The target was a bacterial DUF5329 domain-containing protein. Its site combined a helical face rich in lysine and arginine, neighbouring strands, and a loop presenting an isoleucine.

Target sequence: MTRRIFLLLFAMTASLFAREAKEDARIDALLKKVASLEGATFIRNGSEHSAKEAAGHLRKKLGRAGERVKTAEDFIDGCATKSSITGKPYKIRFSDGSEKESGPYLHGELKKIGAAG

Starting nanobody: EVQLVESGGGLVQPGGSLRLSCAASGVTSSDNLMGWFRQAPGKGREFVATHQTGSRGSRTNYADSVKGRFTISRDNAGNSVYLQMNSLRAEDTAVYYCLFADDDLADDPGDDFYWGQGTQVTVSS

The predicted pose of the binder on its target:
């Protein structure tokens, strides 16, 4: 009884930790990518922000979302796509003047991280 | 600790007007966000309007359902926010909650936000 139950509990926790560690690494890579976009302007509810400010903001949102974020895709969709207050999409204006919505942009970057990996 | 006191709710007929007020105390930063959410029976809290102010200037945002009918504003001291609600409709019936964030760049209504107790607005003939 007790040994079999113990092994099942350990297997469940090991699976949970392995899943979270892999996803944490993917989320870290996305946050580093955001922080690396020097010269880009991040637009949120009509306010303009630097890459460093945007990365800090996303880390704060991730912390508040906690365990509700299970995957890097959850992070993009729940934290990095649109304002949790107004529902307006976040945008990135790159140094060449082009603009993209943050959600689709980061999904694209996530595929590159997976392909390289 | 920031505390929020809402007032101005009540019963009003369709097409009527109400002005909600929310006074904040304990505010320590001039860079902040105030605004209004509402909650109708059986529904989640719905964004209505926000007013951000600080070193980056002032900005307002409105839900599409209230644009042109509602106007958010602040007093000169910046510690009170108002919601002028005109052309009220039955679907505007809800408890209206004031919100405050100690960061005008705040964008997550989780634990970083302070909420008032709510004031009831009822639009009925």
């Amino acid at each position: 009884m007790t040994r079999r139950i113990f092994l099942l509990l350990f297997a469940m926790t090991a699976s949970l930790f392995a899943r979270e560690a892999k996803e944490d690494a993917r989320i870290d890579a996305l946050l580093k990518k955001v922080a690396s976009l020097e010269g880009a302007t991040f637009i949120r509810n009509g306010s303009e922000h630097s890459a460093k400010e945007a990365a800090g903001h996303l880390r704060k949102k991730l912390g508040r979302a906690g365990e509700r974020v299970k995957t890097a895709e959850d992070f993009i969709d729940g934290c990095a796509t649109k304002s949790s207050i107004t529902g307006k999409p976040y945008k990135i204006r790159f140094s060449d003047g082009s603009e993209k919505e943050s959600g689709p942009y980061l999904h694209g970057e996530l595929k590159k991280i997976g392909a390289a990996g | 600790e920031v505390q929020l006191v809402e007032s101005g709710g009540g019963l009003v007929q369709p097409g009527g007007s109400l002005r909600l007020s929310c006074a904040a105390s304990g505010v320590t930063s001039s860079d902040n966000l105030m605004g209004w959410f509402r909650q109708a029976p059986g529904k989640g809290r719905e964004f209505v309007a926000t007013h951000q102010t600080g070193s980056r200037g002032s900005r307002t945002n409105y839900a599409d359902s209230v644009k042109g009918r509602f106007t958010i504003s602040r007093d000169n001291a910046g510690n009170s926010v108002y919601l002028q609600m005109n052309s009220l409709r039955a679907e505007d019936t809800a408890v209206y909650y004031c919100l405050f964030a100690d960061d005008d760049l705040a964008d997550d209504p989780g634990d970083d936000f302070y909420w008032g107790q709510g004031t009831q607005v009822t639009v009925s003939s």

Numbering runs sequentially along each chain, not by an antibody scheme. All structures and binding effects here were computed, and none was measured at the bench.

Initially, the binder's CDR3 residues Asp103, Asp107, Asp111 and Asp112 formed salt bridges across the target's Lys60, Lys61 and Arg64 patch. Binder Phe37, Phe47 and Phe113 gathered around target Ile85 and Thr86, while CDR2 Arg56 paired with target Glu53.

Asp111→Pro, in CDR3, was predicted to improve binding. The aspartate had formed a salt bridge with target Arg64, whereas proline made no lasting contact. However, binder Asp108 now paired with that arginine, and the backbone of binder Tyr62 hydrogen-bonded to target Lys88. Proline restricts the backbone and may have favored a useful loop shape. This variant became the current lead.

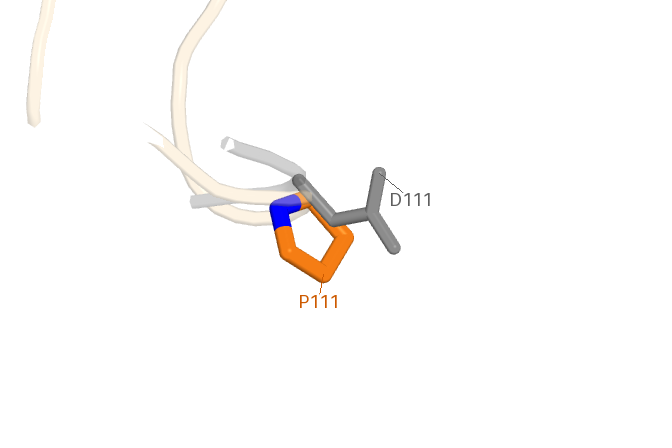
Asp111→Pro, with the old side chain gray and the new one orange; target residues, blue in close-ups, are too distant to appear here. Here and below, any dashes link polar atoms that lie close in one sampled model; some don't hold up in repeat predictions, and the text doesn't count them.

Pro111→Asp/Asp112→Glu was expected to reduce affinity sharply against the current lead. The restored aspartate only grazed target Arg64, and Glu112 rested against it without the salt bridge Asp112 had made. The hydrogen bond from binder Tyr62 also disappeared. Extra negative charge near a basic patch was apparently not enough, though either mutation could have been responsible.

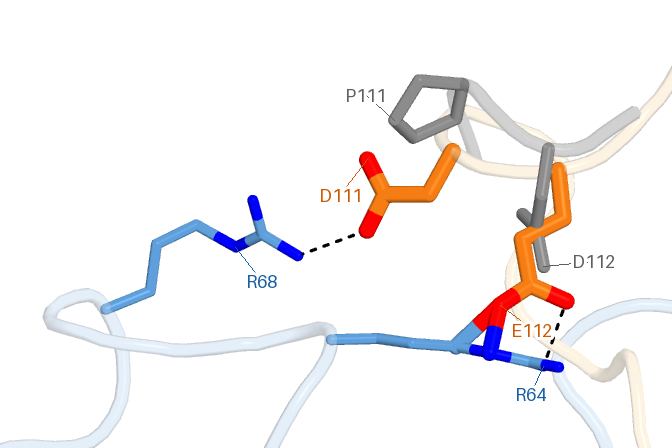
Pro111→Asp/Asp112→Glu beside target Arg64 and Arg68.

With Phe113→Ile in CDR3, the nanobody was predicted to bind far worse. The ring had lain against target Ile85, which the smaller, branched replacement hardly reached, and the binder shifted on the target. Both residues are hydrophobic, so size and shape probably mattered here.

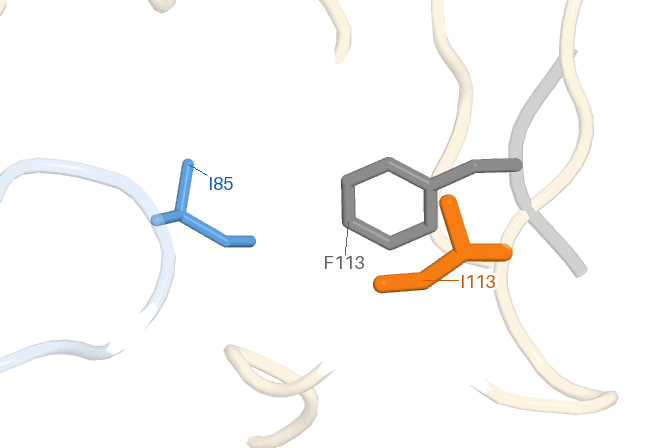
Phe113→Ile next to target Ile85.

Pro109→Ile/Asp112→Tyr, also in CDR3, was predicted to impair binding severely. Pro109 had sat against target Ser84 and Ile85, and Asp112 had paired with target Arg64. The variant could not be placed reliably, leaving no new contacts to interpret. Losing a backbone constraint and a charge together may have unsettled the loop.

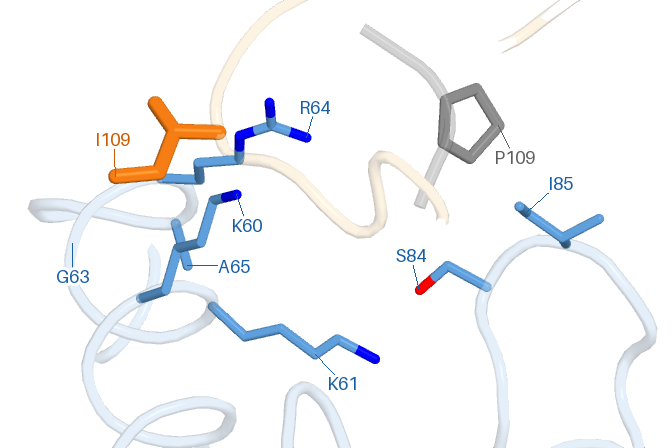
Pro109→Ile overlaid on the earlier pose, near target Lys61, Arg64, Ser84 and Ile85.

The CDR2 variant Arg59→Asn was predicted to bind worse. Arginine had stretched along target Gly46 and Ser47, while asparagine hydrogen-bonded to the backbone of target Asn45. The binder moved, and its Leu105 lost a backbone hydrogen bond to target Arg44. The shorter side chain seemed to gain its bond at the expense of the wider fit.

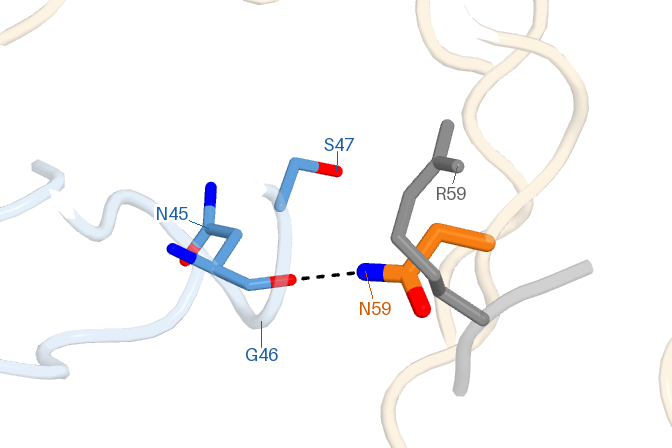
Arg59→Asn with target Asn45, Gly46 and Ser47.

Thr50→Leu/Asp112→Glu was expected to enhance affinity. In CDR2, threonine had only brushed target Ile85 and Thr86, but leucine settled against Ile85. In CDR3, glutamate preserved the salt bridge to target Arg64, although binder Asp107 lost its own to target Lys61. Better hydrophobic packing was a plausible cause, but neither mutation was tested alone. Both joined Pro111 in the current lead.

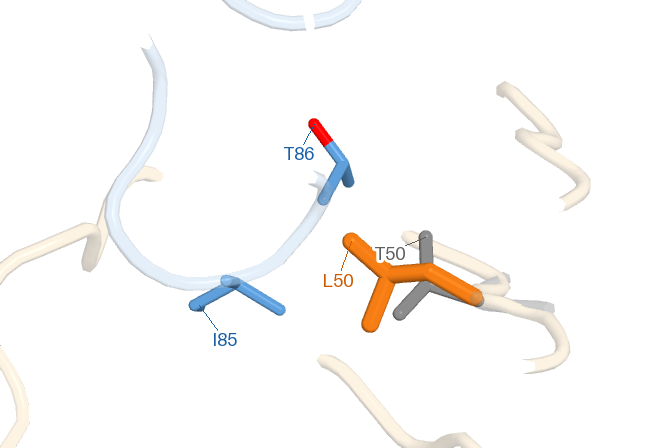
Thr50→Leu beside target Ile85 and Thr86.

Far worse binding was predicted for Leu33→Phe/Gly110→Tyr. Leu33 in CDR1 had been in marginal contact with target Ile85, as had Gly110 in CDR3 with target Arg64. No dependable arrangement of the complex emerged. The rings may have crowded the interface, or the loop may have needed glycine's flexibility.

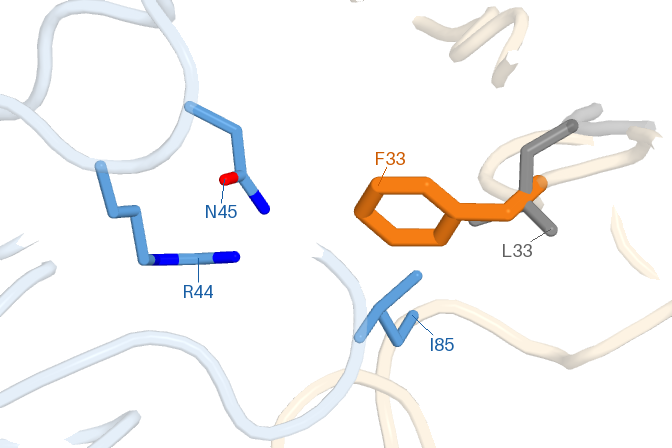
Leu33→Phe with target Arg44, Asn45 and Ile85.

Arg59→Asn, now made in the lead carrying Leu50 and Glu112, was predicted to impair binding greatly. Asparagine again bonded to the backbone of target Asn45, giving up arginine's packing and hydrogen bond with target Ser47. The binder shifted, and its Leu105 lost contacts with target Arg44 and His49. In both backgrounds, the long arginine appeared to help hold the nanobody's orientation.

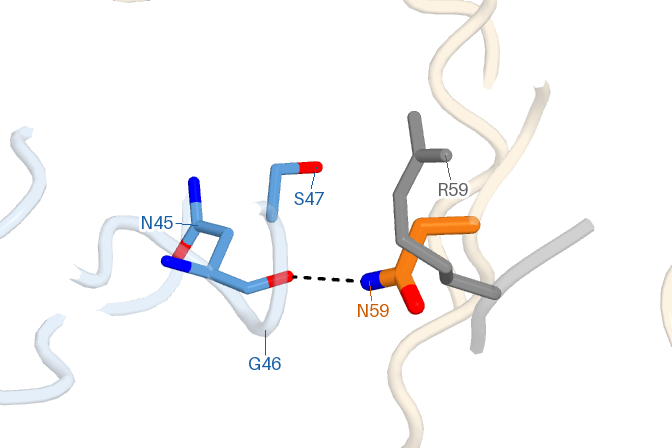
Arg59→Asn alongside target Asn45, Gly46 and Ser47.

The CDR3 pair Asp108→Phe/Pro109→Ser was expected to reduce affinity substantially. The original residues had touched target Lys61 and Ser84, respectively. Phenylalanine instead lay among target Arg68, Val69, Asp74 and Gly78, with serine skimming Arg68. The binder was displaced and its Leu105 contacts were lost, suggesting that the new patch was a poor trade.

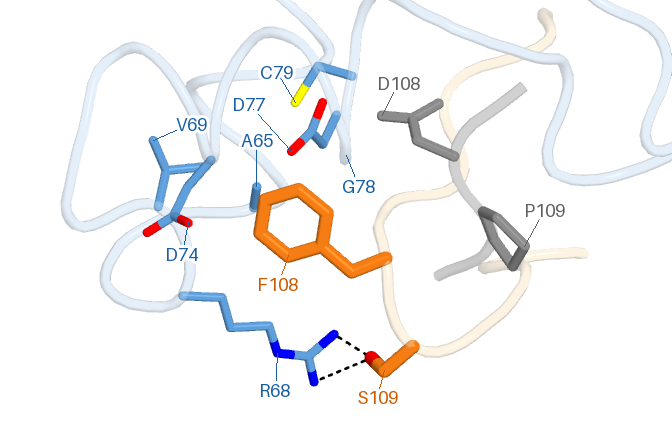
Asp108→Phe/Pro109→Ser near target Arg68, Val69, Asp74 and Gly78.

Leu33→Ile/Pro111→Asp was predicted to bind worse than the current lead. Binder position 33 lost its faint contact with target Ile85, while Asp111 leaned on target Arg64 more than proline had, without forming a salt bridge. The hydrogen bond from binder Tyr62 vanished again. This fitted a structural role for Pro111, although the accompanying mutation prevented a firm attribution.

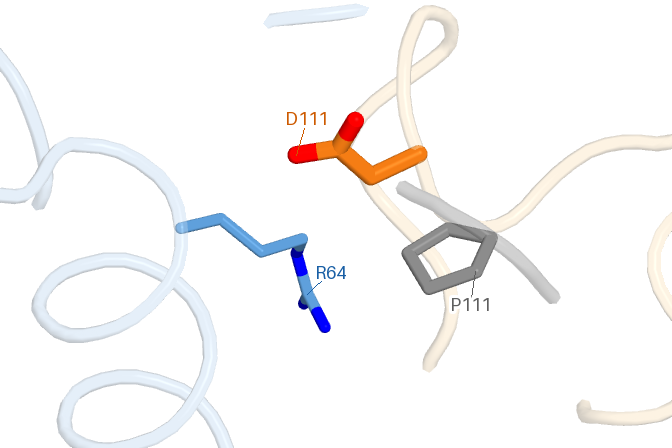
Pro111→Asp next to target Arg64.

In CDR2, Arg56→Asn was predicted to impair binding. Arginine had made a salt bridge with target Glu53 and a hydrogen bond to the backbone of target Glu48. Asparagine held no stable contact, presumably because it lacked both the reach and the charge.

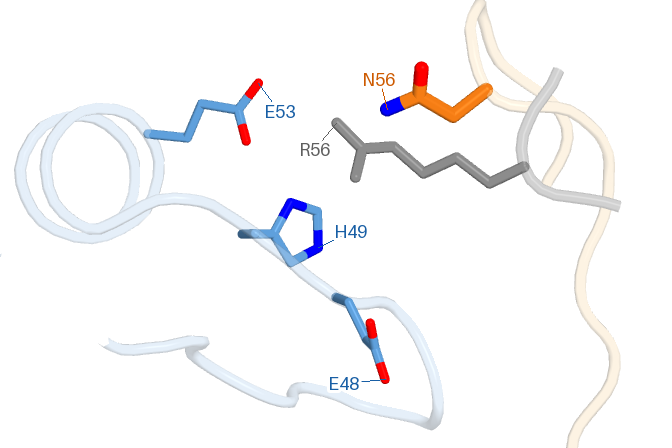
Arg56→Asn with target Glu48, His49 and Glu53.

At the same position, Arg56→Lys was predicted to improve binding. Lysine kept arginine's interactions with target Glu48 and Glu53 and added packing against target Ser47 and His49, though binder Arg59 lost its hydrogen bond to that serine. The slimmer cation may have fitted more closely along the strand. Lys56 was carried into the current lead.

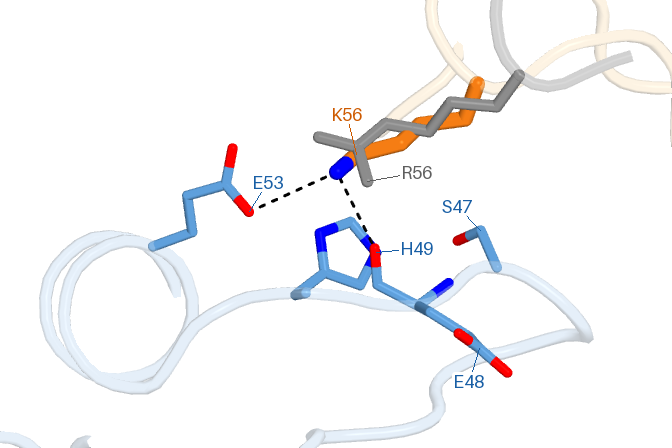
Arg56→Lys among target Ser47, Glu48, His49 and Glu53.

Asp107→Tyr/Pro109→Met, in CDR3, was expected to reduce affinity by a wide margin. Asp107 had hydrogen-bonded to target Asn45, Ser83 and Tyr90 and paired with target Lys61. Tyrosine kept a backbone bond to target Ser84, but its ring lay elsewhere, around target Ala65, Val69 and Cys79. Methionine scarcely met the Ser84 that proline had rested on, and the binder shifted. Loss of the polar network was a likely contributor, though the mutations were not separated.

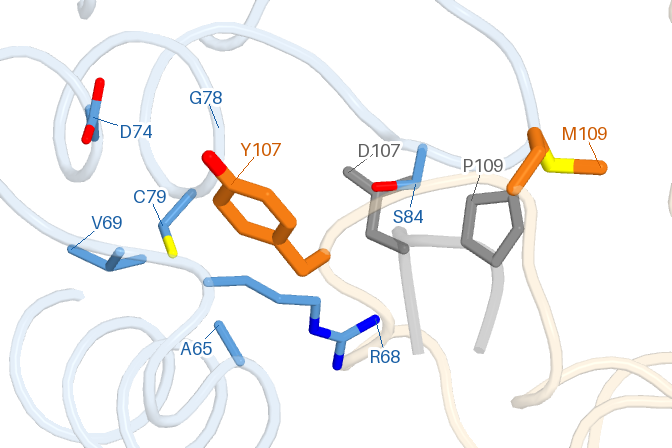
Asp107→Tyr/Pro109→Met near target Ala65, Arg68, Val69, Cys79 and Ser84.

With Leu105→Asp in CDR3, the design was predicted to bind worse. Leucine had packed against target His49 while its backbone hydrogen-bonded to target Arg44. Aspartate exchanged both for a salt bridge with Arg44, which perhaps could not repay the lost contacts and the cost of stripping water from a carboxylate.

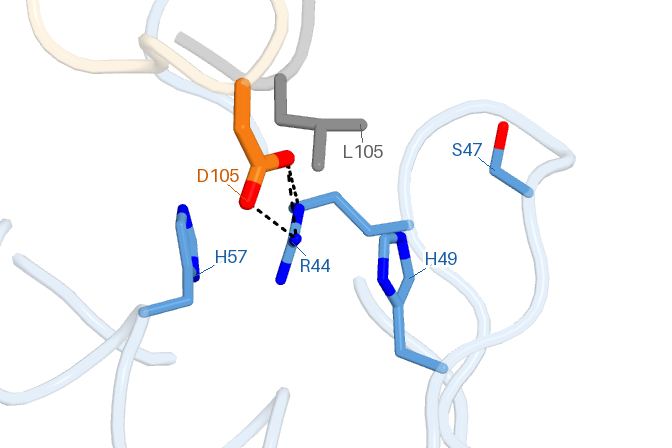
Leu105→Asp with target Arg44, Ser47, His49 and His57.

Lys56→Asn/Leu105→Asn was predicted to impair binding heavily. Asn56 retained none of lysine's contacts, including the salt bridge to target Glu53. Asn105 made only glancing contact with target Arg44, His49 and His57, in place of leucine's packing and backbone bond. CDR2 and CDR3 probably both loosened their hold around target His49.

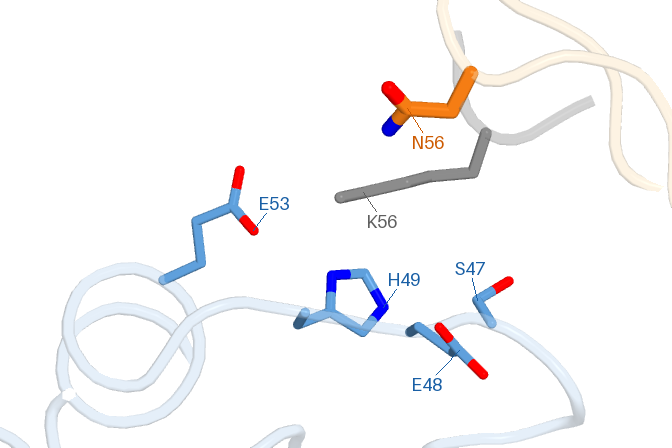
Lys56→Asn beside target Ser47, Glu48, His49 and Glu53.

The best design overall carried Thr50→Leu/Arg56→Lys/Asp111→Pro/Asp112→Glu. It was predicted to bind far better than the starting nanobody, with moderate confidence in the modelled interface.

Final sequence: EVQLVESGGGLVQPGGSLRLSCAASGVTSSDNLMGWFRQAPGKGREFVALHQTGSKGSRTNYADSVKGRFTISRDNAGNSVYLQMNSLRAEDTAVYYCLFADDDLADDPGPEFYWGQGTQVTVSS

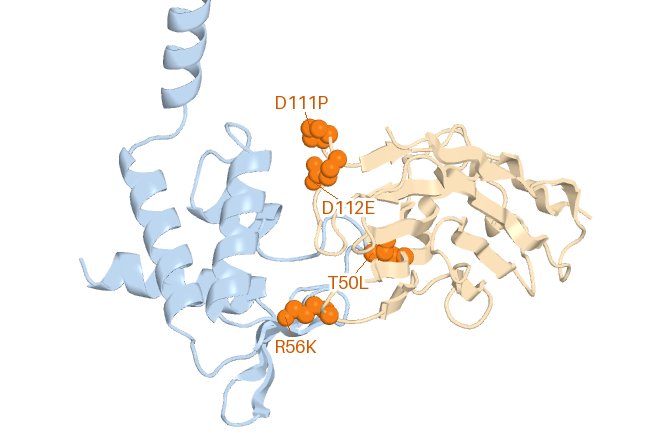
The final complex, with the target pale blue, the binder pale orange and side chains that differ from the start as orange spheres.

For this target, the predictions favored a hydrophobic cluster of binder Phe37, Phe47, Leu50 and Phe113 around target Ile85. Along the target's strand, they favored long, basic CDR2 side chains: lysine at 56, reaching target Glu53, and arginine at 59, against target Ser47. In CDR3, the preferred design placed the acids Asp103, Asp107 and Glu112 opposite target Lys60, Lys61 and Arg64, with Asp107 also anchoring a hydrogen-bond network. It kept a nonpolar Leu105 on target His49 and prolines at binder positions 109 and 111. Support for binder positions 37, 47 and 103 came from contacts alone, and 50, 107, 109 and 112 were only mutated in pairs.

The predictions disfavored short polar residues at binder positions 56, 59 and 105, and trading the ring at 113 for isoleucine. Every pair that put an aromatic residue at 107, 108, 110 or 112 was also predicted to bind far worse. New contacts gained by moving the nanobody never appeared to make up for the ones it left behind.